Q: The target is a TfoX N-terminal domain-containing protein from Actinomycetes: MLQSPGLKTSGAFYAFATGNDLVVKLPAARVVQLIEAGTGRPCAPRPGRPMRQWVRLTPADAELCLAYLAEAREFVTGLATR

The starting antibody Fv is: VH: QVQLQQSDAELVKPGASVKISCKASGYTYAIDYSHWAKQKPEQGLEWIGYIVSYNGFTKYNEKFKGKATLTADKSSSTAYMQLNSLTSEDSAVYFCKRTSSGHWGQGTTLTVSS VL: DIQMTQSPASLSVSVGETVTITCRASENIDEMLAWYQQKQGKSPQLLVYAADYLADGVPSRFSGSGSGTQYSLKINSLQSEDFGSYYCQHTYNSTRTFGGGTRLEIK

Computed backbone of the complex, before any changes:
């Protein structure tokens, strides 16, 4: 499915890279907001329903890429402490 | 929940410039896209462009290049749109939409009167 | 730019009827399409994103569908609060073109 090793925090995946895209785990409301704005695309390896907390992004530069990675890492770290 | 507050209605003369603001209150993401749209009275929505708060990157609808200039201030969580060389065709309600919010701003009415 | 052709421009219907509004894109937008509702004097409200996913809090009588260049918004069993204007918008690339809108009025 993904073409590169994933990044983990607290034993959980929060990001994958594939081609020029970044696939990150974020809160469901954030995923919707990014897709609505056209900044992200549904992460939908299966037709019909995207994964609710995963989004595919094409950051314009490395700075944006690192900022999204930080968002995702923070989110997933928060899940692990629950 | 992020709330958006746009600046008050403006009445200006042709040829002037105006700067409309869109302030977010509450938590905003470091990467926040601020989109702007125009709606003339009794007409549809037109997309103007966006600015990314993190690095100031902008993208414009070609129709609005030279008319609109987008800026953002991260420290105040405020996005701005300046409209230049105003004519009566610029009279409209202007809305902001930010990717940190599930809602659009309330709109700012601009009236350009000769 | 990708052009969005929305139809009909206006529609007069009764409560309880089923309504379909369509948008055609000038090129493939790969299901990157949103639907908005706008009540008179208010800001747009998101109904559907990515062609067929309902936004939180949107009643199930609303549904989106389509692929490629052809998209629809369907409202089953229309309610009085559904009157207003509806807009599609593509979110496929760096531009964000809106359809021309559909004014939905009570008959």
């Amino acid at each position: 499915m993904l073409q590169s090793p994933g990044l983990k925090t607290s034993g959980a995946f929060y990001a994958f890279a594939t081609g020029n895209d970044l696939v990150v785990k974020l809160p469901a409301a954030r995923v919707v907001q990014l897709i609505e704005a056209g900044t992200g695309r549904p992460c939908a390896p299966r037709p019909g329903r995207p994964m609710r907390q995963w989004v595919r992004l094409t950051p314009a530069d490395a700075e944006l890429c690192l900022a999204y990675l930080a968002e995702a890492r923070e989110f997933v770290t928060g899940l692990a402490t629950r | 929940q992020v709330q958006l507050q746009q600046s008050d209605a403006e009445l200006v003369k042709p040829g002037a410039s105006v700067k409309i603001s869109c302030k977010a209150s509450g938590y905003t993401y470091a990467i926040d896209y601020s989109h702007w749209a125009k709606q003339k009275p009794e007409q549809g929505l037109e997309w103007i462009g966006y600015i990314v708060s993190y690095n100031g990157f902008t993208k414009y609808n070609e129709k609005f290049k030279g008319k609109a200039t987008l800026t953002a201030d991260k420290s105040s969580s405020t996005a701005y749109m300046q409209l230049n060389s105003l004519t009566s065709e610029d009279s409209a309600v202007y809305f902001c939409k930010r990717t940190s919010s599930g809602h659009w701003g309330q709109g700012t009415t601009l009236t350009v009167s000769s | 730019d990708i052009q969005m052709t929305q139809s009909p421009a206006s529609l007069s219907v009764s409560v309880g009827e089923t309504v379909t509004i369509t948008c055609r894109a000038s090129e493939n937008i790969d299901e990157m399409l949103a639907w908005y509702q706008q009540k008179q004097g208010k800001s747009p409200q998101l109904l559907v994103y990515a062609a067929d996913y309902l936004a939180d809090g949107v009643p199930s009588r609303f549904s989106g569908s389509g692929s490629g260049t052809q998209y629809s918004l369907k409202i089953n069993s229309l309610q009085s609060e559904d009157f207003g204007s509806y807009y599609c918008q593509h979110t496929y690339n760096s531009t964000r073109t809106f359809g021309g809108g559909t004014r939905l009025e009570i008959k």

A: All structures and binding effects here are computed predictions, not measurements.

Q: With each chain numbered sequentially, how does a variant with heavy Tyr29 to Gln, heavy Ser100 to His and light Met32 to Glu stack up against the starting reference?

A: Far behind it in predicted binding. In the reference, heavy Tyr29 lies against target Arg30 and Glu71, heavy Ser100 grazes target Arg30 and Gln33, and light Met32 meets target Arg41. The variant has no reliable placement, so contacts cannot explain the loss.

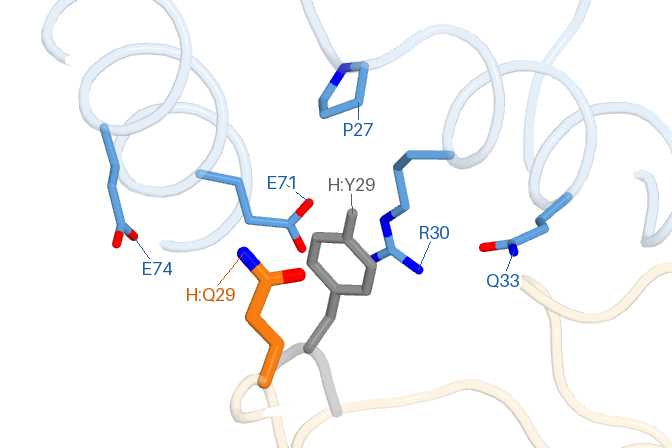
Heavy Tyr29 (gray) to Gln (orange), overlaid on the reference pose, with target Arg30 and Glu71 (blue). Here and below, any dashes link polar atoms that lie close in one sampled model; the text counts only contacts that most of the models share.

Q: Are heavy Tyr54 to Phe, heavy Gly102 to Ser and light Met32 to Gln going to make binding worse?

A: No, it is predicted to be better, and this becomes the reference. Heavy Ser102 offers a hydroxyl that glycine lacks and hydrogen-bonds to target Glu36, though light Tyr36 loses its own bond there. Heavy Phe54 still covers target Glu63, Leu64 and Ala67, and light Gln32 still meets target Arg41. Heavy Asn55 also gains a hydrogen bond to target Glu63. The new bonds may help, but no mutation can be credited alone.

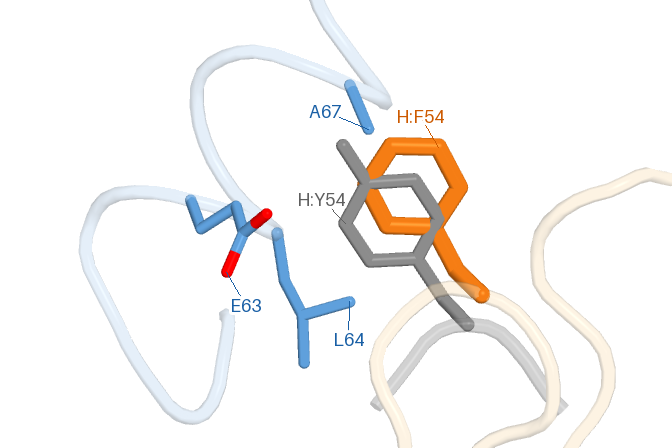
Heavy Tyr54 to Phe, beside target Glu63, Leu64 and Ala67.

Q: Do heavy Tyr33 to Glu and heavy Phe57 to Tyr reduce affinity?

A: No, predicted affinity seems to increase, and both carry forward. Where heavy Tyr33 only rests on target Thr39, glutamate adds a hydrogen bond, a plausible source of the gain. Either ring at heavy position 57 contacts target Ala60.

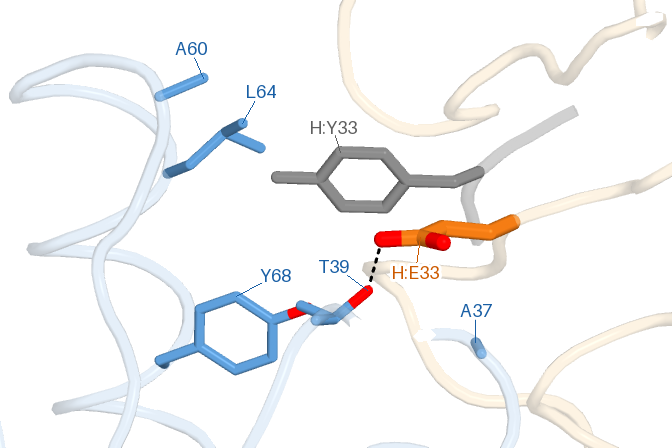
Heavy Tyr33 to Glu, near target Thr39 and Tyr68.

Q: Is binding gained or reduced with light Asp56 to Tyr and light Arg96 to Met?

A: Greatly reduced in the prediction, so neither is kept. Light Arg96 hydrogen-bonds to the backbone of target Ala37 and Gly38, which methionine's side chain cannot replicate. Light Tyr56 reaches target Glu36, where aspartate has no lasting contact. The binder shifts, and heavy Glu33 leaves target Thr39. Losing the backbone anchor is a likely cause, though the new ring could contribute.

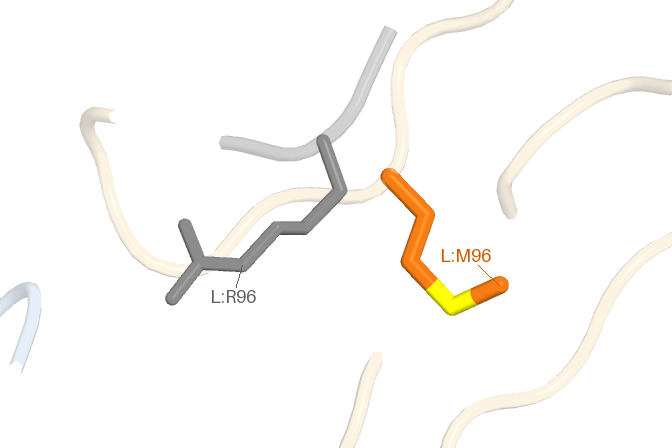
Light Arg96 to Met, with the reference overlaid on the variant's pose.

Q: After heavy Ile31 to Val, heavy Glu33 to Tyr and heavy Ser102 to Lys, does the binder attach better?

A: No, it is expected to attach about as before, and the reference stays. Heavy Val31 keeps the backbone hydrogen bond to target Arg30 and contact with target Tyr68, trading target Ala67 for Leu64. Heavy Tyr33 touches target Thr39 without the hydrogen bond. Heavy Lys102 only brushes target Glu36, which the serine does not hold steadily in this reference either.

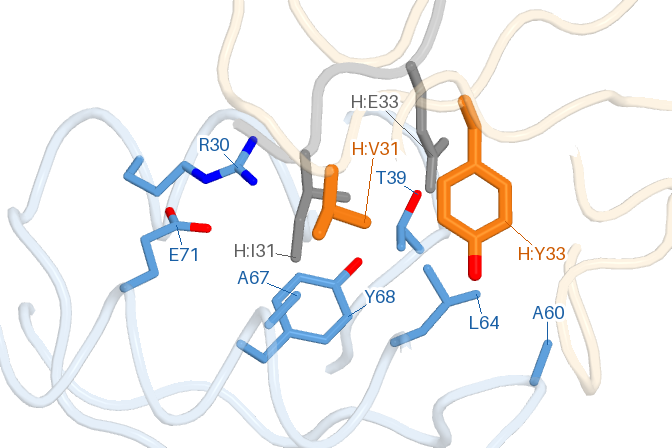
Heavy Ile31 to Val and Glu33 to Tyr, with target Arg30, Thr39, Leu64 and Tyr68.

Q: How does the round with heavy Glu33 to Asn, heavy Ser101 to Tyr and light Thr91 to Asp compare with the reference?

A: Its computed binding is far behind. In the reference, heavy Glu33 bonds to target Thr39, light Thr91 sits against target Gly38, and heavy Ser101 has no stable partner. A carboxylate near that glycine's backbone might be costly, but the variant gives no dependable pose to check.

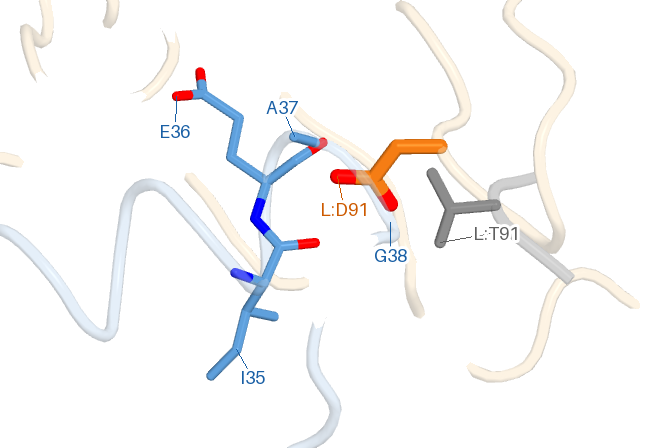
Light Thr91 to Asp, near target Glu36, Ala37 and Gly38.

Q: Is a variant with heavy Phe54 to Asn, heavy Ser100 to Tyr and light Tyr49 to His going to bind worse?

A: Yes, far worse by prediction. It removes the heavy ring covering target Glu63, Leu64 and Ala67, shrinks the light ring on target Ile35, and adds bulk near target Gln33. Its placement is too uncertain to show new contacts.

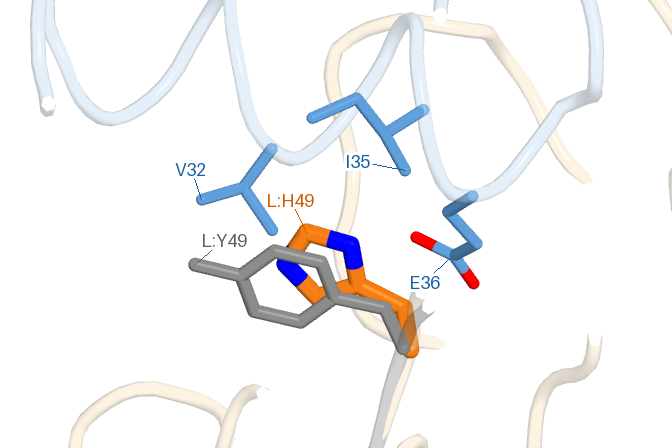
Light Tyr49 to His, overlaid on the reference pose, with target Ile35 and Glu36.

Q: Do heavy Lys97 to Tyr and light Tyr49 to Gln lower affinity?

A: Yes, predicted affinity seems to fall sharply, and no trustworthy pose emerges. Heavy Lys97 has no persistent target contact in the reference, whereas light Tyr49 leans on target Ile35. Two large losses now involve replacing that tyrosine, hinting that its broad ring suits the nonpolar isoleucine, although neither isolates it.

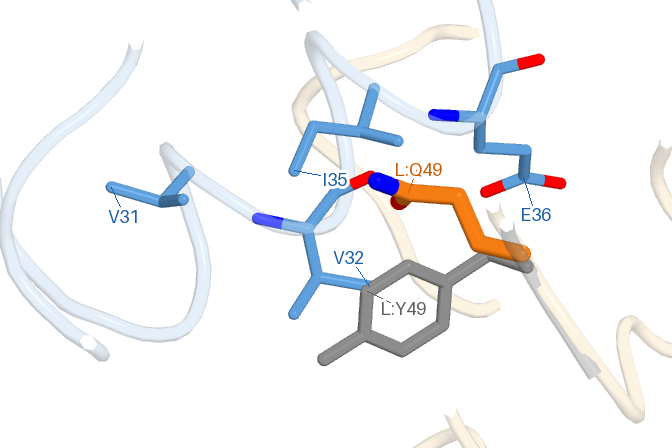
Light Tyr49 to Gln, overlaid on the reference pose, with target Val32 and Ile35.

Q: Is binding gained or reduced with heavy Tyr29 to Gln, heavy Phe54 to Asn and light Thr91 to Met?

A: Neither; modelled binding is about unchanged, so the reference holds. Heavy Gln29 still spans target Arg30 and Glu71. The smaller heavy Asn54 retains only target Leu64, while light Met91 reaches target Ala37 as well as Gly38. Unless methionine is compensating, the earlier losses involving these heavy mutations probably owe more to their companions.

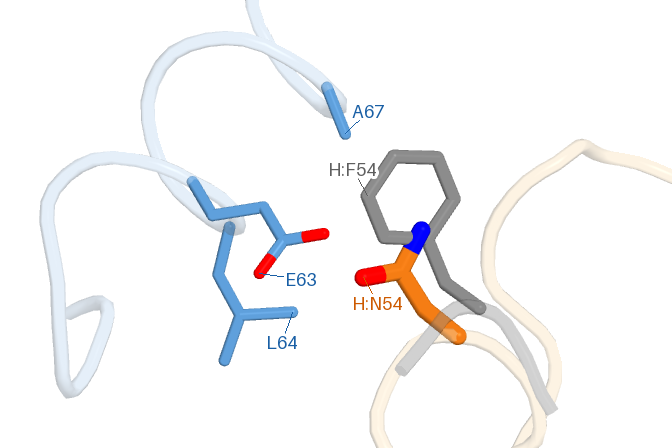
Heavy Phe54 to Asn, beside target Glu63, Leu64 and Ala67.

Q: After heavy Tyr29 to Met, heavy Glu33 to Asp and light Gln32 to Pro, is attachment better?

A: No, it is predicted to be weaker. Heavy Met29 loses target Arg30 and Glu71, and light Pro32 leaves target Arg41, merely skimming Gly38. The shorter heavy Asp33 exchanges target Thr39 for a salt bridge with target Arg30 and a hydrogen bond to target Tyr68. The binder moves and heavy Ile31 loses its contacts, which the new bonds apparently do not repay.

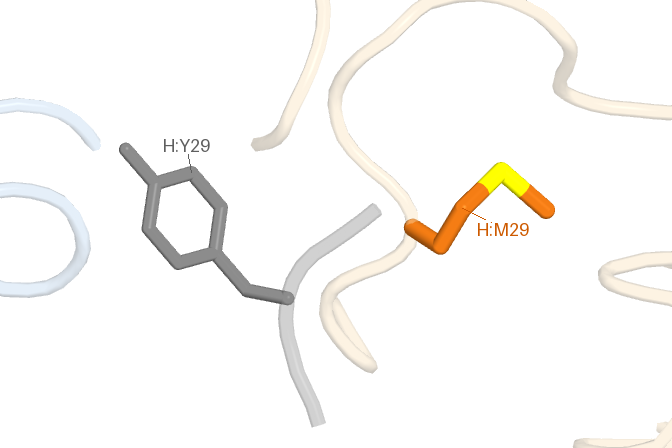
Heavy Tyr29 to Met, with the reference overlaid on the variant's pose.

Q: How do heavy Ser100 to Val, light Gln32 to Glu and light Asp56 to Glu stack up?

A: Roughly level in computed binding, and none is kept. Light Glu32 lies against target Arg41 as glutamine does, without forming a salt bridge. Light Glu56 just reaches target Arg52, and heavy Val100, like serine, hardly meets the target. By elimination, histidine at heavy position 100 becomes the main suspect for the first round's loss.

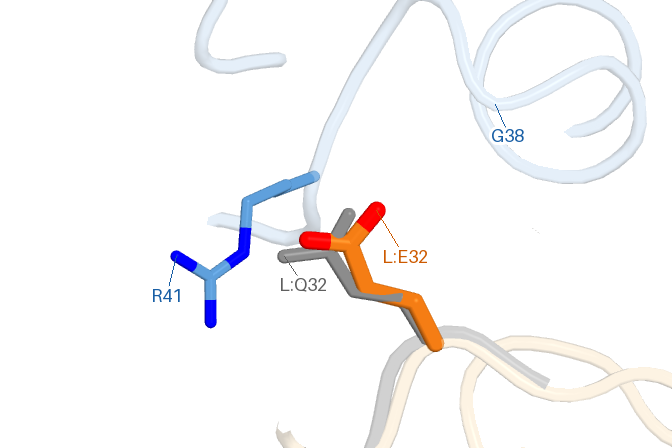
Light Gln32 to Glu, near target Gly38 and Arg41.

Q: Are heavy Ser34 to Ala, heavy Phe54 to Tyr and light Ser94 to Gly going to worsen binding?

A: No, predicted binding is better, making this the new reference. Heavy Tyr54 covers target Glu63, Leu64 and Ala67 just as phenylalanine does, and the other two positions have no lasting target contact before or after. The contacts do not explain the gain.

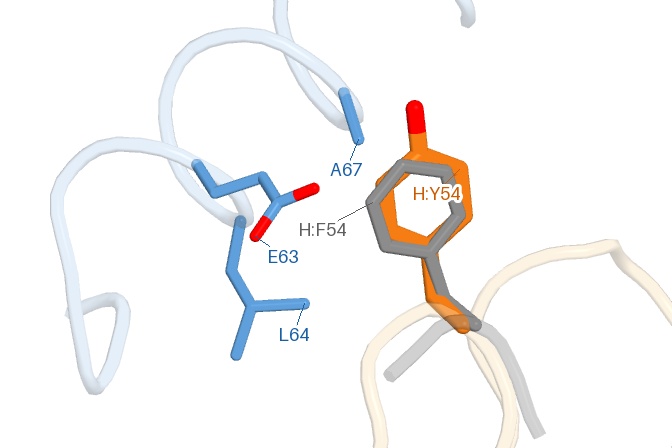
Heavy Phe54 to Tyr, beside target Glu63, Leu64 and Ala67.

Q: Do heavy Thr28 to Ile, light Asp30 to Glu and light Thr95 to Val reduce affinity?

A: No, modelled affinity seems steady, and the reference remains. Either acid at light position 30 forms a salt bridge with target Arg41, suggesting that charge matters more than length. Neither threonine nor its replacement engages the target.

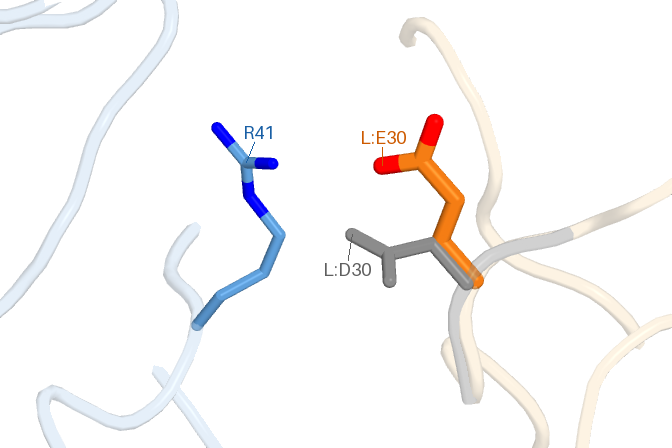
Light Asp30 to Glu, with target Arg41.

Q: Is binding gained or reduced with heavy Tyr29 to Leu, heavy Ile31 to Phe and heavy Ser102 to Asp?

A: Greatly reduced, as predicted here. Heavy Leu29 keeps target Arg30 but loses Glu71. Heavy Phe31 retains its backbone bond but moves from target Ala67 and Tyr68 to Ala70, Glu71 and Glu74, perhaps because the ring is too large. Heavy Asp102 loses this reference's serine bond to target Glu36, and the two acids may repel. Heavy Tyr54 also leaves target Glu63 and Leu64.

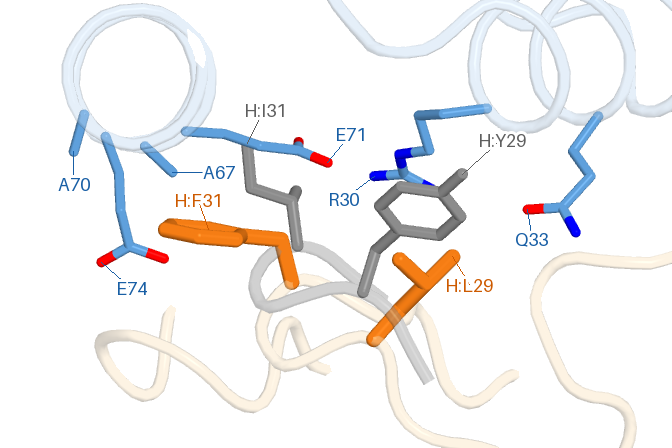
Heavy Ile31 to Phe and Tyr29 to Leu, with the reference overlaid on the variant's pose, near target Arg30, Ala67 and Glu71.

Q: After heavy Tyr29 to Phe, light Tyr49 to Ser and light Thr91 to Tyr, does the binder attach better?

A: No, it is expected to attach far less well. Heavy Phe29 trades target Glu71 for Gln33. Light Ser49 hydrogen-bonds to the backbone of target Ile35 but gives up tyrosine's contact with target Glu36, and heavy Ser102 loses its bond there too. Light Tyr91 still meets target Gly38. The missing ring at light position 49 is again a suspect.

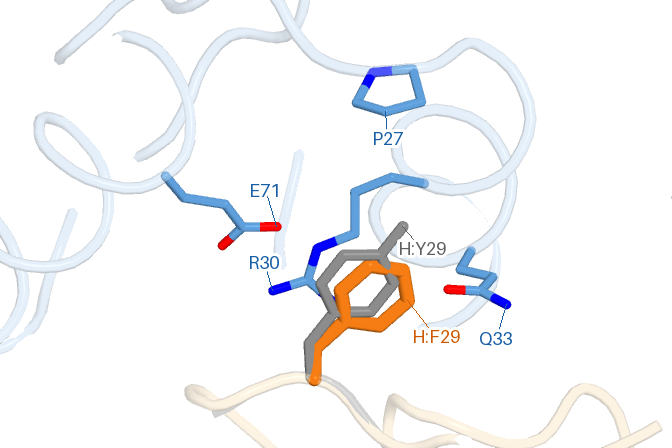
Heavy Tyr29 to Phe, near target Arg30, Gln33 and Glu71.

Q: How do light Tyr49 to Phe and light Thr91 to Ser compare with the reference?

A: Roughly level in predicted binding, so neither is adopted. Light Phe49 preserves the contacts with target Ile35 and Glu36, and light Ser91 stays on target Gly38. Tyrosine's ring thus seems more important here than its hydroxyl.

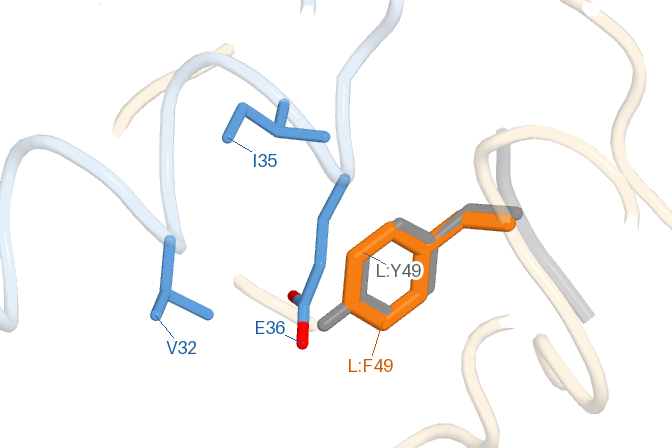
Light Tyr49 to Phe, beside target Ile35 and Glu36.

Q: Which design is best overall?

A: The one from round twelve, predicted to bind far better than the start: VH: QVQLQQSDAELVKPGASVKISCKASGYTYAIDEAHWAKQKPEQGLEWIGYIVSYNGYTKYNEKFKGKATLTADKSSSTAYMQLNSLTSEDSAVYFCKRTSSSHWGQGTTLTVSS VL: DIQMTQSPASLSVSVGETVTITCRASENIDEQLAWYQQKQGKSPQLLVYAADYLADGVPSRFSGSGSGTQYSLKINSLQSEDFGSYYCQHTYNGTRTFGGGTRLEIK

It carries heavy Tyr33 to Glu, Ser34 to Ala, Phe57 to Tyr and Gly102 to Ser, plus light Met32 to Gln and Ser94 to Gly.

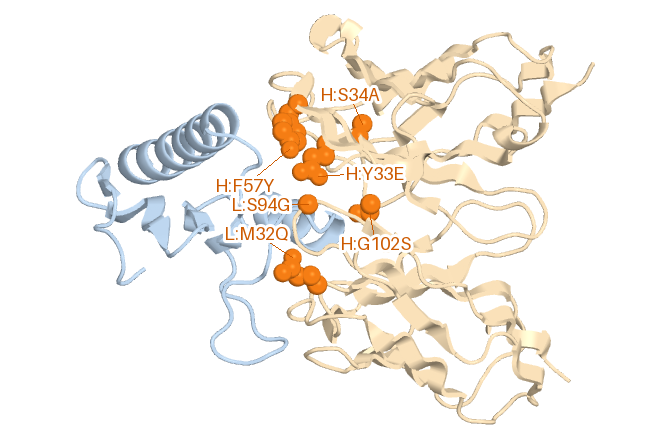
The final complex, with the target pale blue, the binder pale orange and mutated side chains as orange spheres.

Q: What does this target want from a binder?

A: The predictions favor a compact branched residue at heavy 31 against target Tyr68, a six-membered aromatic ring at light 49 on target Ile35, arginine at light 96 for the backbone of target Ala37, and an acid at light 30 facing target Arg41. Improvements accompany hydrogen bonds from heavy Glu33 to target Thr39 and heavy Ser102 to target Glu36, though neither looks essential. Heavy Tyr29 and Tyr54 cover the target's helices, with glutamine and asparagine, respectively, tolerated.

Because the mutations come in groups, the cautions are inferences: the predictions disfavor rings at heavy 31 or 100, acids at heavy 102 or light 91, and giving up light Arg96 or the phenyl ring at light 49.